# A nanobody against a Streptomyces peptidoglycan-binding protein

This site on a Streptomyces peptidoglycan-binding protein posed a problem of mixed chemistry. Acidic and basic side chains lay beside exposed backbone and nonpolar patches, so a partner had to cover greasy surface while compensating the polar groups it took from water.

Target sequence: MALVLAAGAPILLDVGTAQAATPTCNTSVSYTTVHGSSTTIPAANRNVSCLLARGNSGNGVKALQLSLNECYGEDLARDGIFGAGTQAALRRAQSQEGQAADGVYGPRTRDALHWRVAGFACDRVNGPG

Starting nanobody: EVQLVESGGGVVQPGRSLRLSCAASGFSVNTRLMHWVRQAPGKGLEWIGNIGLEGETNYNPSLKSLVTISRDDSTNTLYLQMNSLRAEDTAIYYCARAWMRGTELLFDYWGKGTLVTVSS

Structure prediction before any mutation:
């Protein structure tokens, strides 16, 4: 998440601890869906309470792109680059799931989206806040 | 414009092998779920198998030992290899693109099909 700061240093909102900012989802992890299947979701060092936005890259972005294609009919290159195409696809998926369509992935979007279960289904996760 | 064009069908003798191709345009074949489906004369559609975005394959259990699905991302082409062909494999073979809404498989594009006739 990118913020414009008056003091010349990034100020990140601390939503999970007294001292820590919400990290960028630079990796991905296996995670159990609400109906007991396995999926892959964005993570920061196994922490699934993380953010992705335009300009980010990595395996977290790849995991998001995969599910946007399979579960929302998008045609994204799975290049791990959160560009304009990924942002637009995310906004469409957020809108379909009743979320603010801000094109920013976070824990609320994580829990609202359907995630691919290889070969047969899309399902939600119920992650920690 | 999304298009799927099957080729490689024809008349083959029983026991022989055949590889079908599906040339895709308007999208990259590795971004979507891709399926092979066939329809024998006078019968309904029969799902053969699929290949997922990361190359994972799933097959109709009744056909699993006889078929292989593969993909060449550089030519944007999907393949169906069929072995030990029998008269009951006579059918029109389709490739199809899909996505998942929950547990519902939704096909958004189909090819026109290629006919395979297995006859001595």
């Amino acid at each position: 998440m990118a913020l414009v700061l008056a003091a010349g240093a990034p100020i990140l909102l601390d939503v999970g601890t007294a001292q820590a900012a919400t990290p960028t989802c630079n990796t991905s992890v296996s995670y159990t869906t609400v109906h007991g299947s396995s999926t892959t979701i964005p993570a920061a060092n196994r922490n699934v309470s993380c953010l992705l936005a335009r300009g980010n890259s990595g395996n977290g972005v790849k995991a998001l792109q995969l599910s946007l294609n399979e579960c929302y009919g998008e045609d994204l290159a799975r290049d791990g680059i959160f560009g304009a195409g990924t942002q637009a696809a995310l906004r469409r998926a957020q809108s379909q799931e009743g979320q603010a369509a801000d094109g920013v992935y976070g824990p609320r979007t994580r829990d609202a989206l359907h995630w691919r279960v290889a070969g047969f289904a899309c399902d939600r996760v119920n992650g920690p806040g | 414009e999304v298009q799927l064009v099957e080729s490689g069908g024809g008349v083959v003798q029983p026991g022989r092998s055949l590889r079908l191709s599906c040339a895709a345009s308007g999208f990259s074949v590795n971004t979507r779920l891709m399926h092979w489906v066939r329809q024998a004369p006078g019968k309904g559609l029969e799902w053969i198998g699929n290949i997922g975005l990361e190359g994972e394959t799933n097959y109709n259990p009744s056909l699993k030992s006889l078929v292989t699905i593969s993909r060449d991302d550089s030519t944007n082409t999907l393949y169906l290899q069929m072995n030990s062909l029998r008269a009951e494999d006579t059918a029109i073979y389709y490739c199809a693109r899909a996505w998942m809404r929950g547990t519902e498989l939704l096909f958004d594009y189909w090819g026109k099909g290629t006919l395979v006739t297995v006859s001595s």

All structures and outcomes were computed, and none was confirmed by experiment. Residues were numbered sequentially along each chain, without an antibody numbering scheme.

The nanobody's three binding loops, CDR1 to CDR3, all met the target. Each design was made from the template, the best binder so far, and compared with it. Mutations were carried forward only when their design became the template.

## Design 1: Val31 and Arg99

With valine in place of Thr31 and arginine in place of Trp99, the target was predicted to find the nanobody a far looser partner. In CDR1, Thr31 had made a backbone hydrogen bond to target Asn69, while Trp99 in CDR3 had covered target Cys71, Tyr72 and Gly73. No reliable binding geometry emerged. Exchanging a broad ring for a flexible cation was a plausible cause, though neither mutation was isolated.

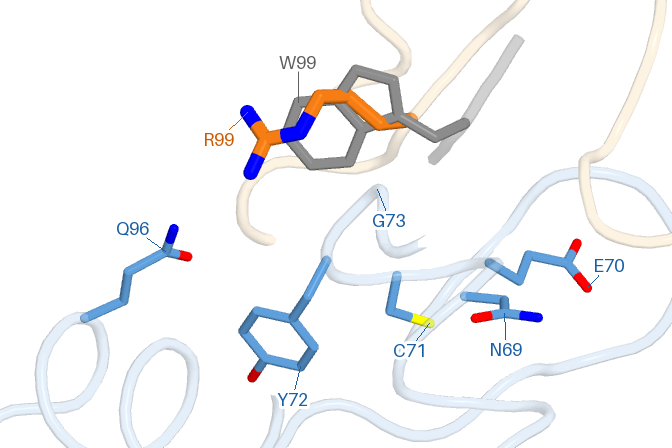
Arginine in place of Trp99 near target Cys71, Tyr72 and Gly73, with the old side chain gray, the new one orange and target residues blue. In every panel, a dashed line is a polar contact in that particular model; the discussion ignores those that don't recur across predictions.

## Design 2: His27 and His32

Histidine in place of both Phe27 and Arg32 in CDR1 gave a variant expected to bind far less tightly than the template. Phe27 had lacked steady contact, but Arg32 had formed a salt bridge with target Asp75 and a hydrogen bond to the backbone of target Gly73. The variant could not be placed reliably. Histidine, shorter and mostly neutral, probably could not do arginine's work.

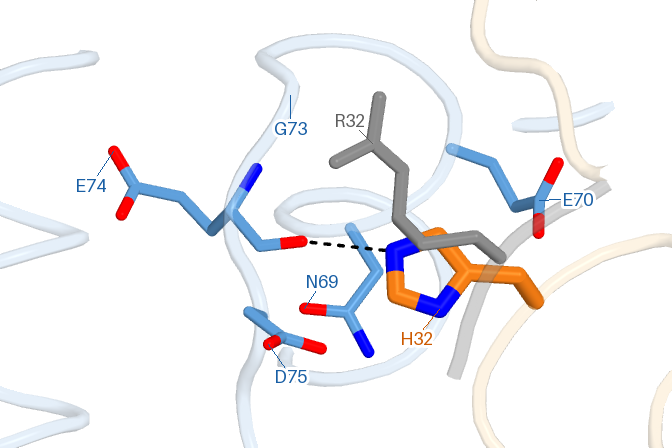
Histidine in place of Arg32, near target Gly73 and Asp75.

## Design 3: His97 and Leu102

By the model's reckoning, histidine in place of Arg97 and leucine in place of Gly102 made a much weaker binder. In CDR3, Arg97 had paired with target Asp75, and Gly102 had hydrogen-bonded to target Cys122, backbone to backbone. The new arrangement was uncertain, and either lost charge or added bulk could have been responsible.

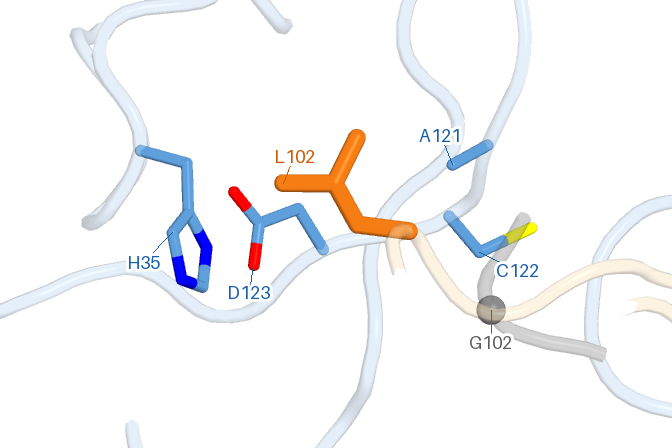
Leucine in place of Gly102, near target Ala121, Cys122 and Asp123.

## Design 4: Glu53

The variant with glutamate in place of Leu53 showed far poorer predicted binding. This CDR2 leucine had rested against target Leu66 and Arg78, its backbone hydrogen-bonding to the latter. Although glutamate might have paired with that arginine, no convincing complex formed. The position apparently needed nonpolar surface, and nearby target Glu70 may have repelled the acid.

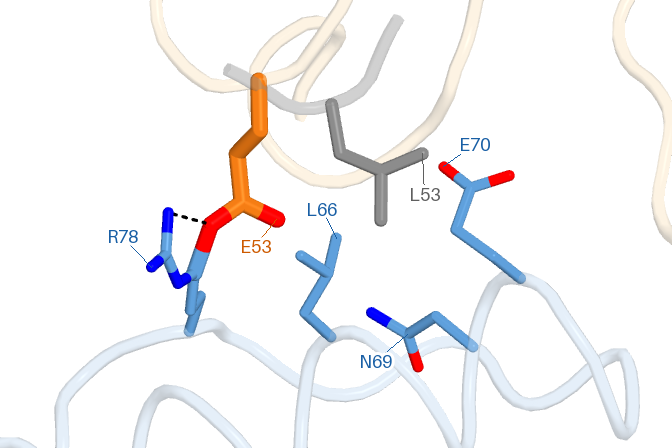
Glutamate in place of Leu53, among target Leu66, Glu70 and Arg78.

## Design 5: Ile29, Met33 and Ala58

Isoleucine in place of Val29, methionine in place of Leu33 and alanine in place of Asn58 gave the target a tighter predicted partner. In CDR1, Leu33 had touched target Glu70, whereas Met33 also reached target Phe120. Position 58 in CDR2 kept its contact with that ring, and position 29 had no steady contact before or after. Methionine's flexible, sulfur-bearing chain suits aromatic surfaces and may have helped, but the gain belonged to the three together. This design became the template.

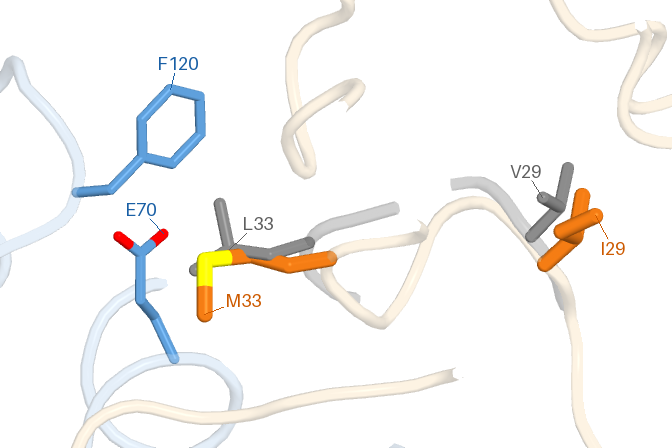
Methionine in place of Leu33 and isoleucine in place of Val29, with target Glu70 and Phe120.

## Design 6: Leu33 and Phe56

With leucine in place of Met33 and phenylalanine in place of Glu56, the nanobody was computed to bind far less tightly. Met33 had touched target Glu70 and Phe120. Glu56 in CDR2 had met the same ring and formed a salt bridge with target Arg116, despite lying near the like charge of Glu70. No dependable structure resulted. Since the starting complex had tolerated leucine, losing the acid was the likelier cause.

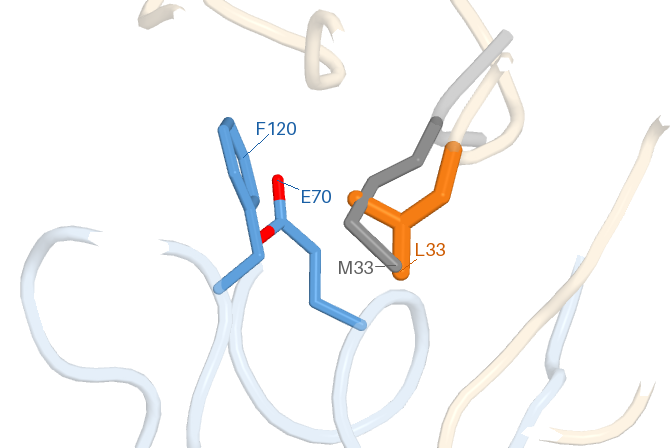
Leucine in place of Met33, beside target Glu70 and Phe120.

## Design 7: Ser30, Ser97 and Asp102

The model judged that serine in place of both Asn30 and Arg97, with aspartate in place of Gly102, made a much weaker binder. Asn30 in CDR1 had only grazed target Arg78, while the CDR3 residues had held target Asp75 and Cys122. The variant found no clear placement. Suspicion fell on the CDR3 positions, as in Design 3, but their effects remained entangled.

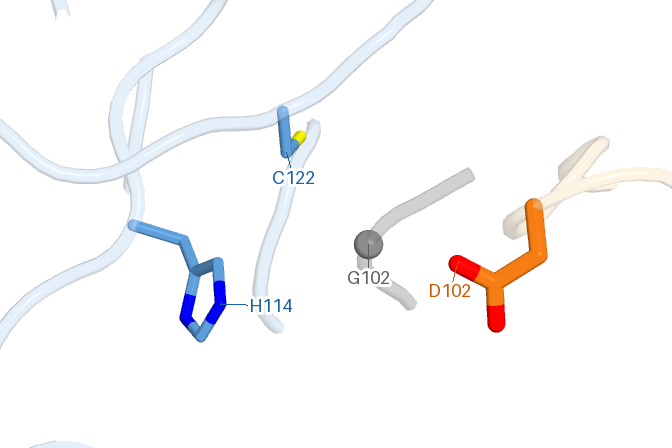
Aspartate in place of Gly102, laid onto the template's pose near target His114 and Cys122.

## Design 8: Asp30 and Ile106

Aspartate in place of Asn30 and isoleucine in place of Leu106 brought better predicted binding. Where Asn30 had merely brushed target Arg78, Asp30 made a backbone hydrogen bond to it, as asparagine had in the starting complex. Negative charge may have steadied CDR1 beside the arginine. Position 106 in CDR3 made no lasting contact in either form, but could have contributed indirectly. Both mutations entered the template.

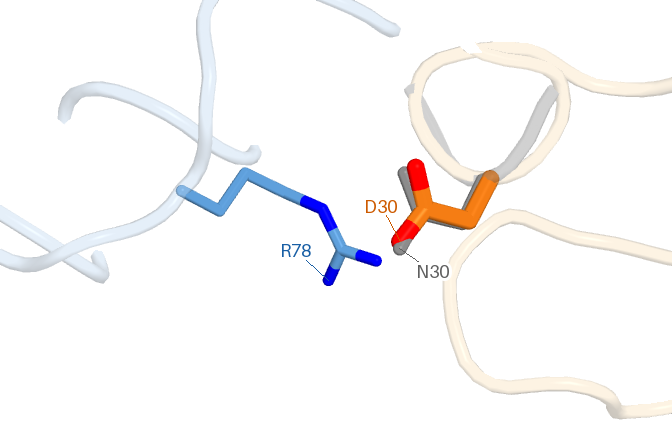
Aspartate in place of Asn30, beside target Arg78.

## Design 9: Leu31

With leucine in place of Thr31, the target was expected to find a far looser partner. The backbone hydrogen bond to target Asn69 survived, but this CDR1 side chain shifted from target Asp75 to Leu76 and Ala77. Binder Leu53 lost its packing against target Arg78, while binder Glu54 gained packing against target Arg116. The larger, nonpolar residue seemed to disturb its neighbours' fit.

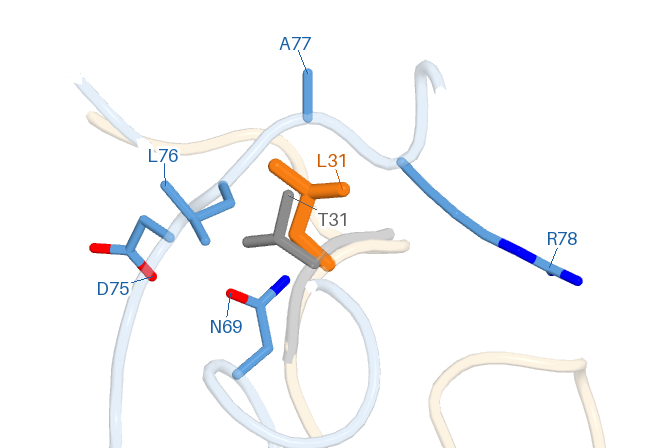
Leucine in place of Thr31, near target Asn69, Asp75, Leu76 and Ala77.

## Design 10: Pro105

The variant with proline in place of Leu105 was predicted to bind more tightly than the template, and replaced it. Neither residue at this CDR3 position steadily touched the target. Packing was actually lost between binder Met33 and target Glu70, and between binder Met100 and target Ala121, so the contacts did not explain the gain. Proline restricts backbone rotation and may have favored the loop's bound shape.

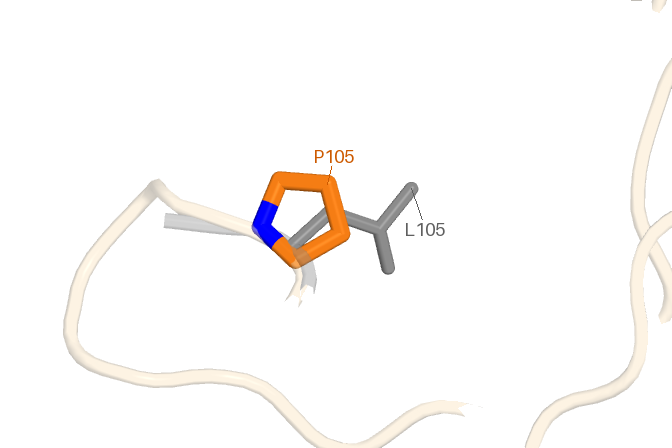
Proline in place of Leu105, with no target residue close enough to be drawn.

## Design 11: Lys27, Tyr50 and Tyr54

As modelled, lysine in place of Phe27, with tyrosine in place of both Asn50 and Glu54, made a much weaker binder. Lys27 pressed against target Asp75, which Phe27 had only skimmed, while binder Thr31 and Arg32 lost their packing there. In CDR2, Tyr50 kept contact with target Phe120 and added a hydrogen bond to the backbone of target Gly119. Tyr54 hydrogen-bonded to target Arg78 but gave up glutamate's contact with target Leu66 and salt bridge to Arg116. The new bonds apparently did not repay the losses, though no single mutation could be blamed.

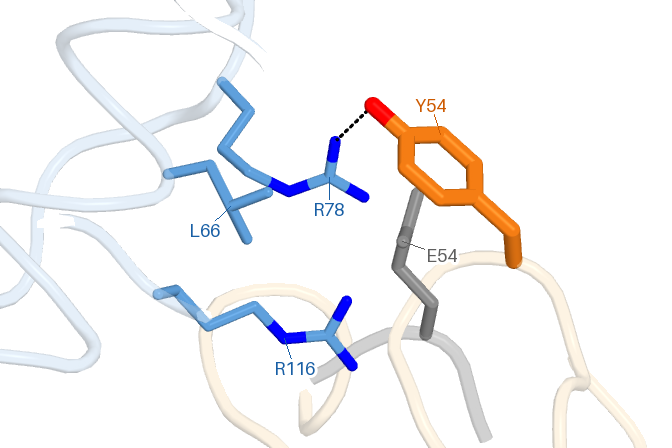
Tyrosine in place of Glu54, among target Leu66, Arg78 and Arg116.

## Design 12: Ser32 and Val51

The variant with serine in place of Arg32 and valine in place of Ile51 showed poorer computed binding. Ser32 kept none of arginine's hold on target Gly73 and Asp75, whereas Val51 in CDR2 lost only a glancing contact with target Phe120. The missing reach and charge at position 32 probably mattered more.

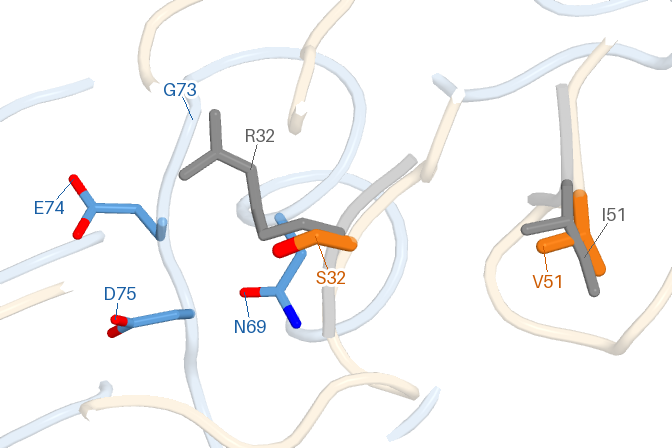
Serine in place of Arg32 and valine in place of Ile51, with target Gly73 and Asp75.

## Design 13: Trp33

Tryptophan in place of Met33 left the target with a looser predicted partner. Methionine had touched target Phe120, and tryptophan also reached target Gly119 and hydrogen-bonded to Glu70. Other contacts appeared, including a salt bridge from binder Asp30 to target Arg78. However, binder Arg32, Asn50 and Leu53 lost packing against target Asp75, Phe120 and Glu70, respectively. The bulky ring seemed to gain contacts at its neighbours' expense.

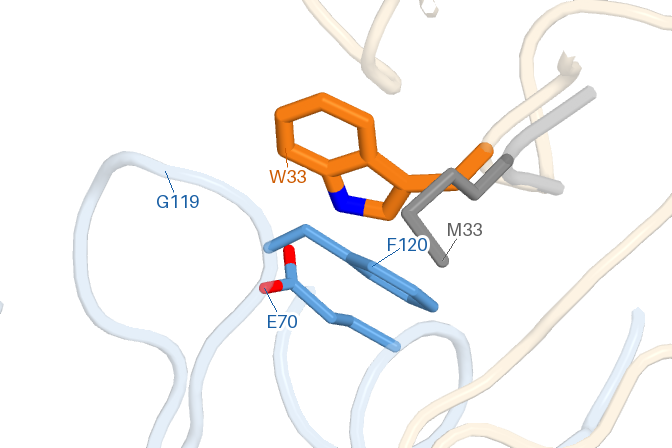
Tryptophan in place of Met33, beside target Glu70, Gly119 and Phe120.

## Design 14: Val52, His97 and Tyr99

With valine in place of Gly52, histidine in place of Arg97 and tyrosine in place of Trp99, the nanobody was expected to bind far less tightly. Gly52 in CDR2 had scarcely met target Phe120, but Arg97 had paired with target Asp75 and Trp99 had spanned target Cys71 to Gly73. Without a trustworthy complex, crowding, lost charge and a smaller ring all remained possible causes.

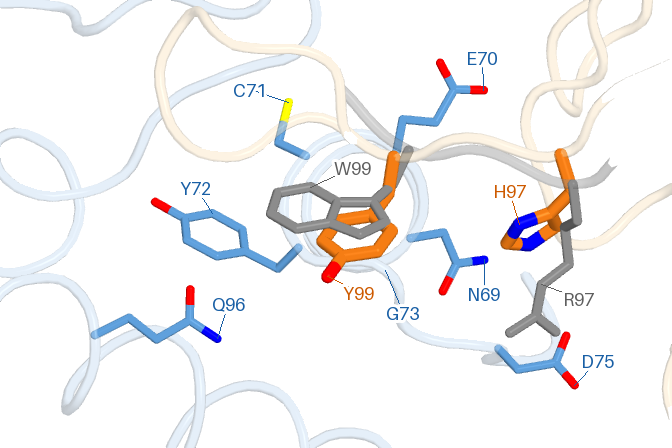
Tyrosine in place of Trp99 and histidine in place of Arg97, near target Tyr72, Gly73 and Asp75.

## Design 15: Tyr53

By the model's estimate, tyrosine in place of Leu53 made a much weaker binder. Tyrosine kept target Leu66 and reached Arg116, but lost leucine's contacts with target Glu70 and Arg78, including the backbone hydrogen bond. A new salt bridge from binder Asp30 to target Arg78 did not compensate. Together with Design 4, this suggested a need for a compact, nonpolar side chain.

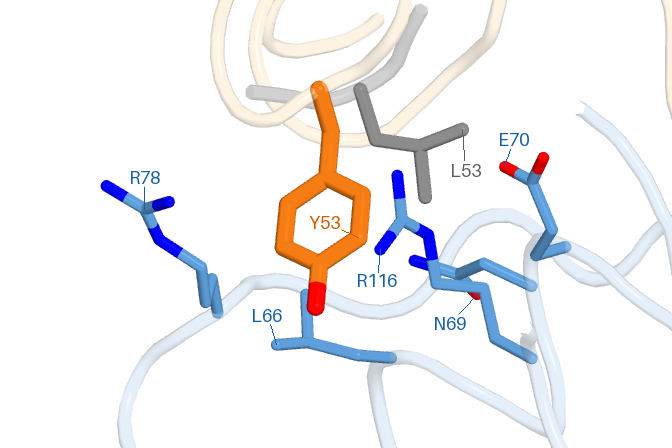
Tyrosine in place of Leu53, among target Leu66, Arg78 and Arg116.

## Design 16: Asn58, Arg99 and Tyr100

Asparagine in place of Ala58, arginine in place of Trp99 and tyrosine in place of Met100 gave far poorer predicted binding. Ala58 and Met100 had both touched target Phe120, and Met100 had also bonded backbone to backbone with target Glu70, beside the stretch covered by binder Trp99. No credible arrangement was found. Because the starting nanobody had accommodated Asn58, the two CDR3 mutations were the stronger suspects.

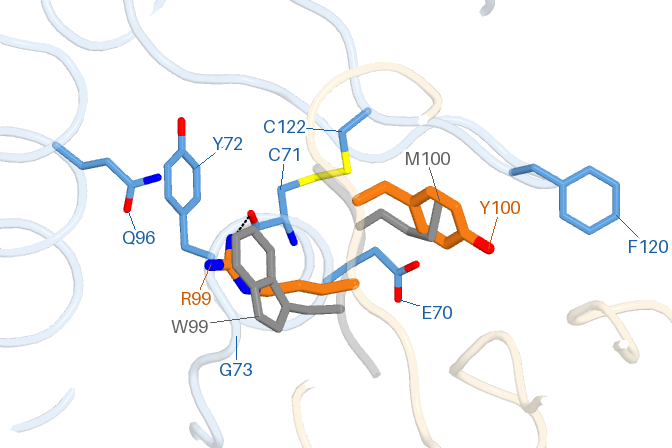
Tyrosine in place of Met100 and arginine in place of Trp99, near target Glu70, Tyr72 and Phe120.

## The resulting nanobody

Design 10 was the best overall, with far stronger predicted binding than the start. It carried Ile29, Asp30, Met33, Ala58, Pro105 and Ile106.

Final sequence: EVQLVESGGGVVQPGRSLRLSCAASGFSIDTRMMHWVRQAPGKGLEWIGNIGLEGETAYNPSLKSLVTISRDDSTNTLYLQMNSLRAEDTAIYYCARAWMRGTEPIFDYWGKGTLVTVSS

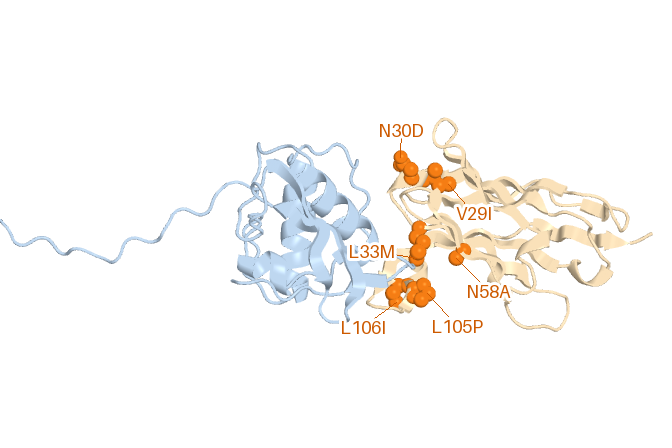
The final complex, with the target pale blue, the binder pale orange and side chains that differ from the start as orange spheres.

## What the target asked of a binder

The predictions favored complementary charges: binder Arg32 and Arg97 against target Asp75, binder Glu54 and Glu56 against target Arg116, and possibly binder Asp30 near target Arg78. They also favored a compact leucine at binder position 53 against target Leu66, a small threonine at 31, a broad tryptophan at 99, and flexible methionines at 33 and 100 around target Phe120. Backbone bonds from binder Met100 and Gly102 fastened CDR3, and proline at 105 helped without steady contact.

The clearest things to avoid, each tested alone, were glutamate or tyrosine at 53, leucine at 31 and tryptophan at 33. Removing the salt bridges or replacing binder Trp99 or Gly102 was also disfavored, though only ever in combined mutations. Overall, the predictions favored preserving charge pairs and close fit over adding bulk to reach new contacts.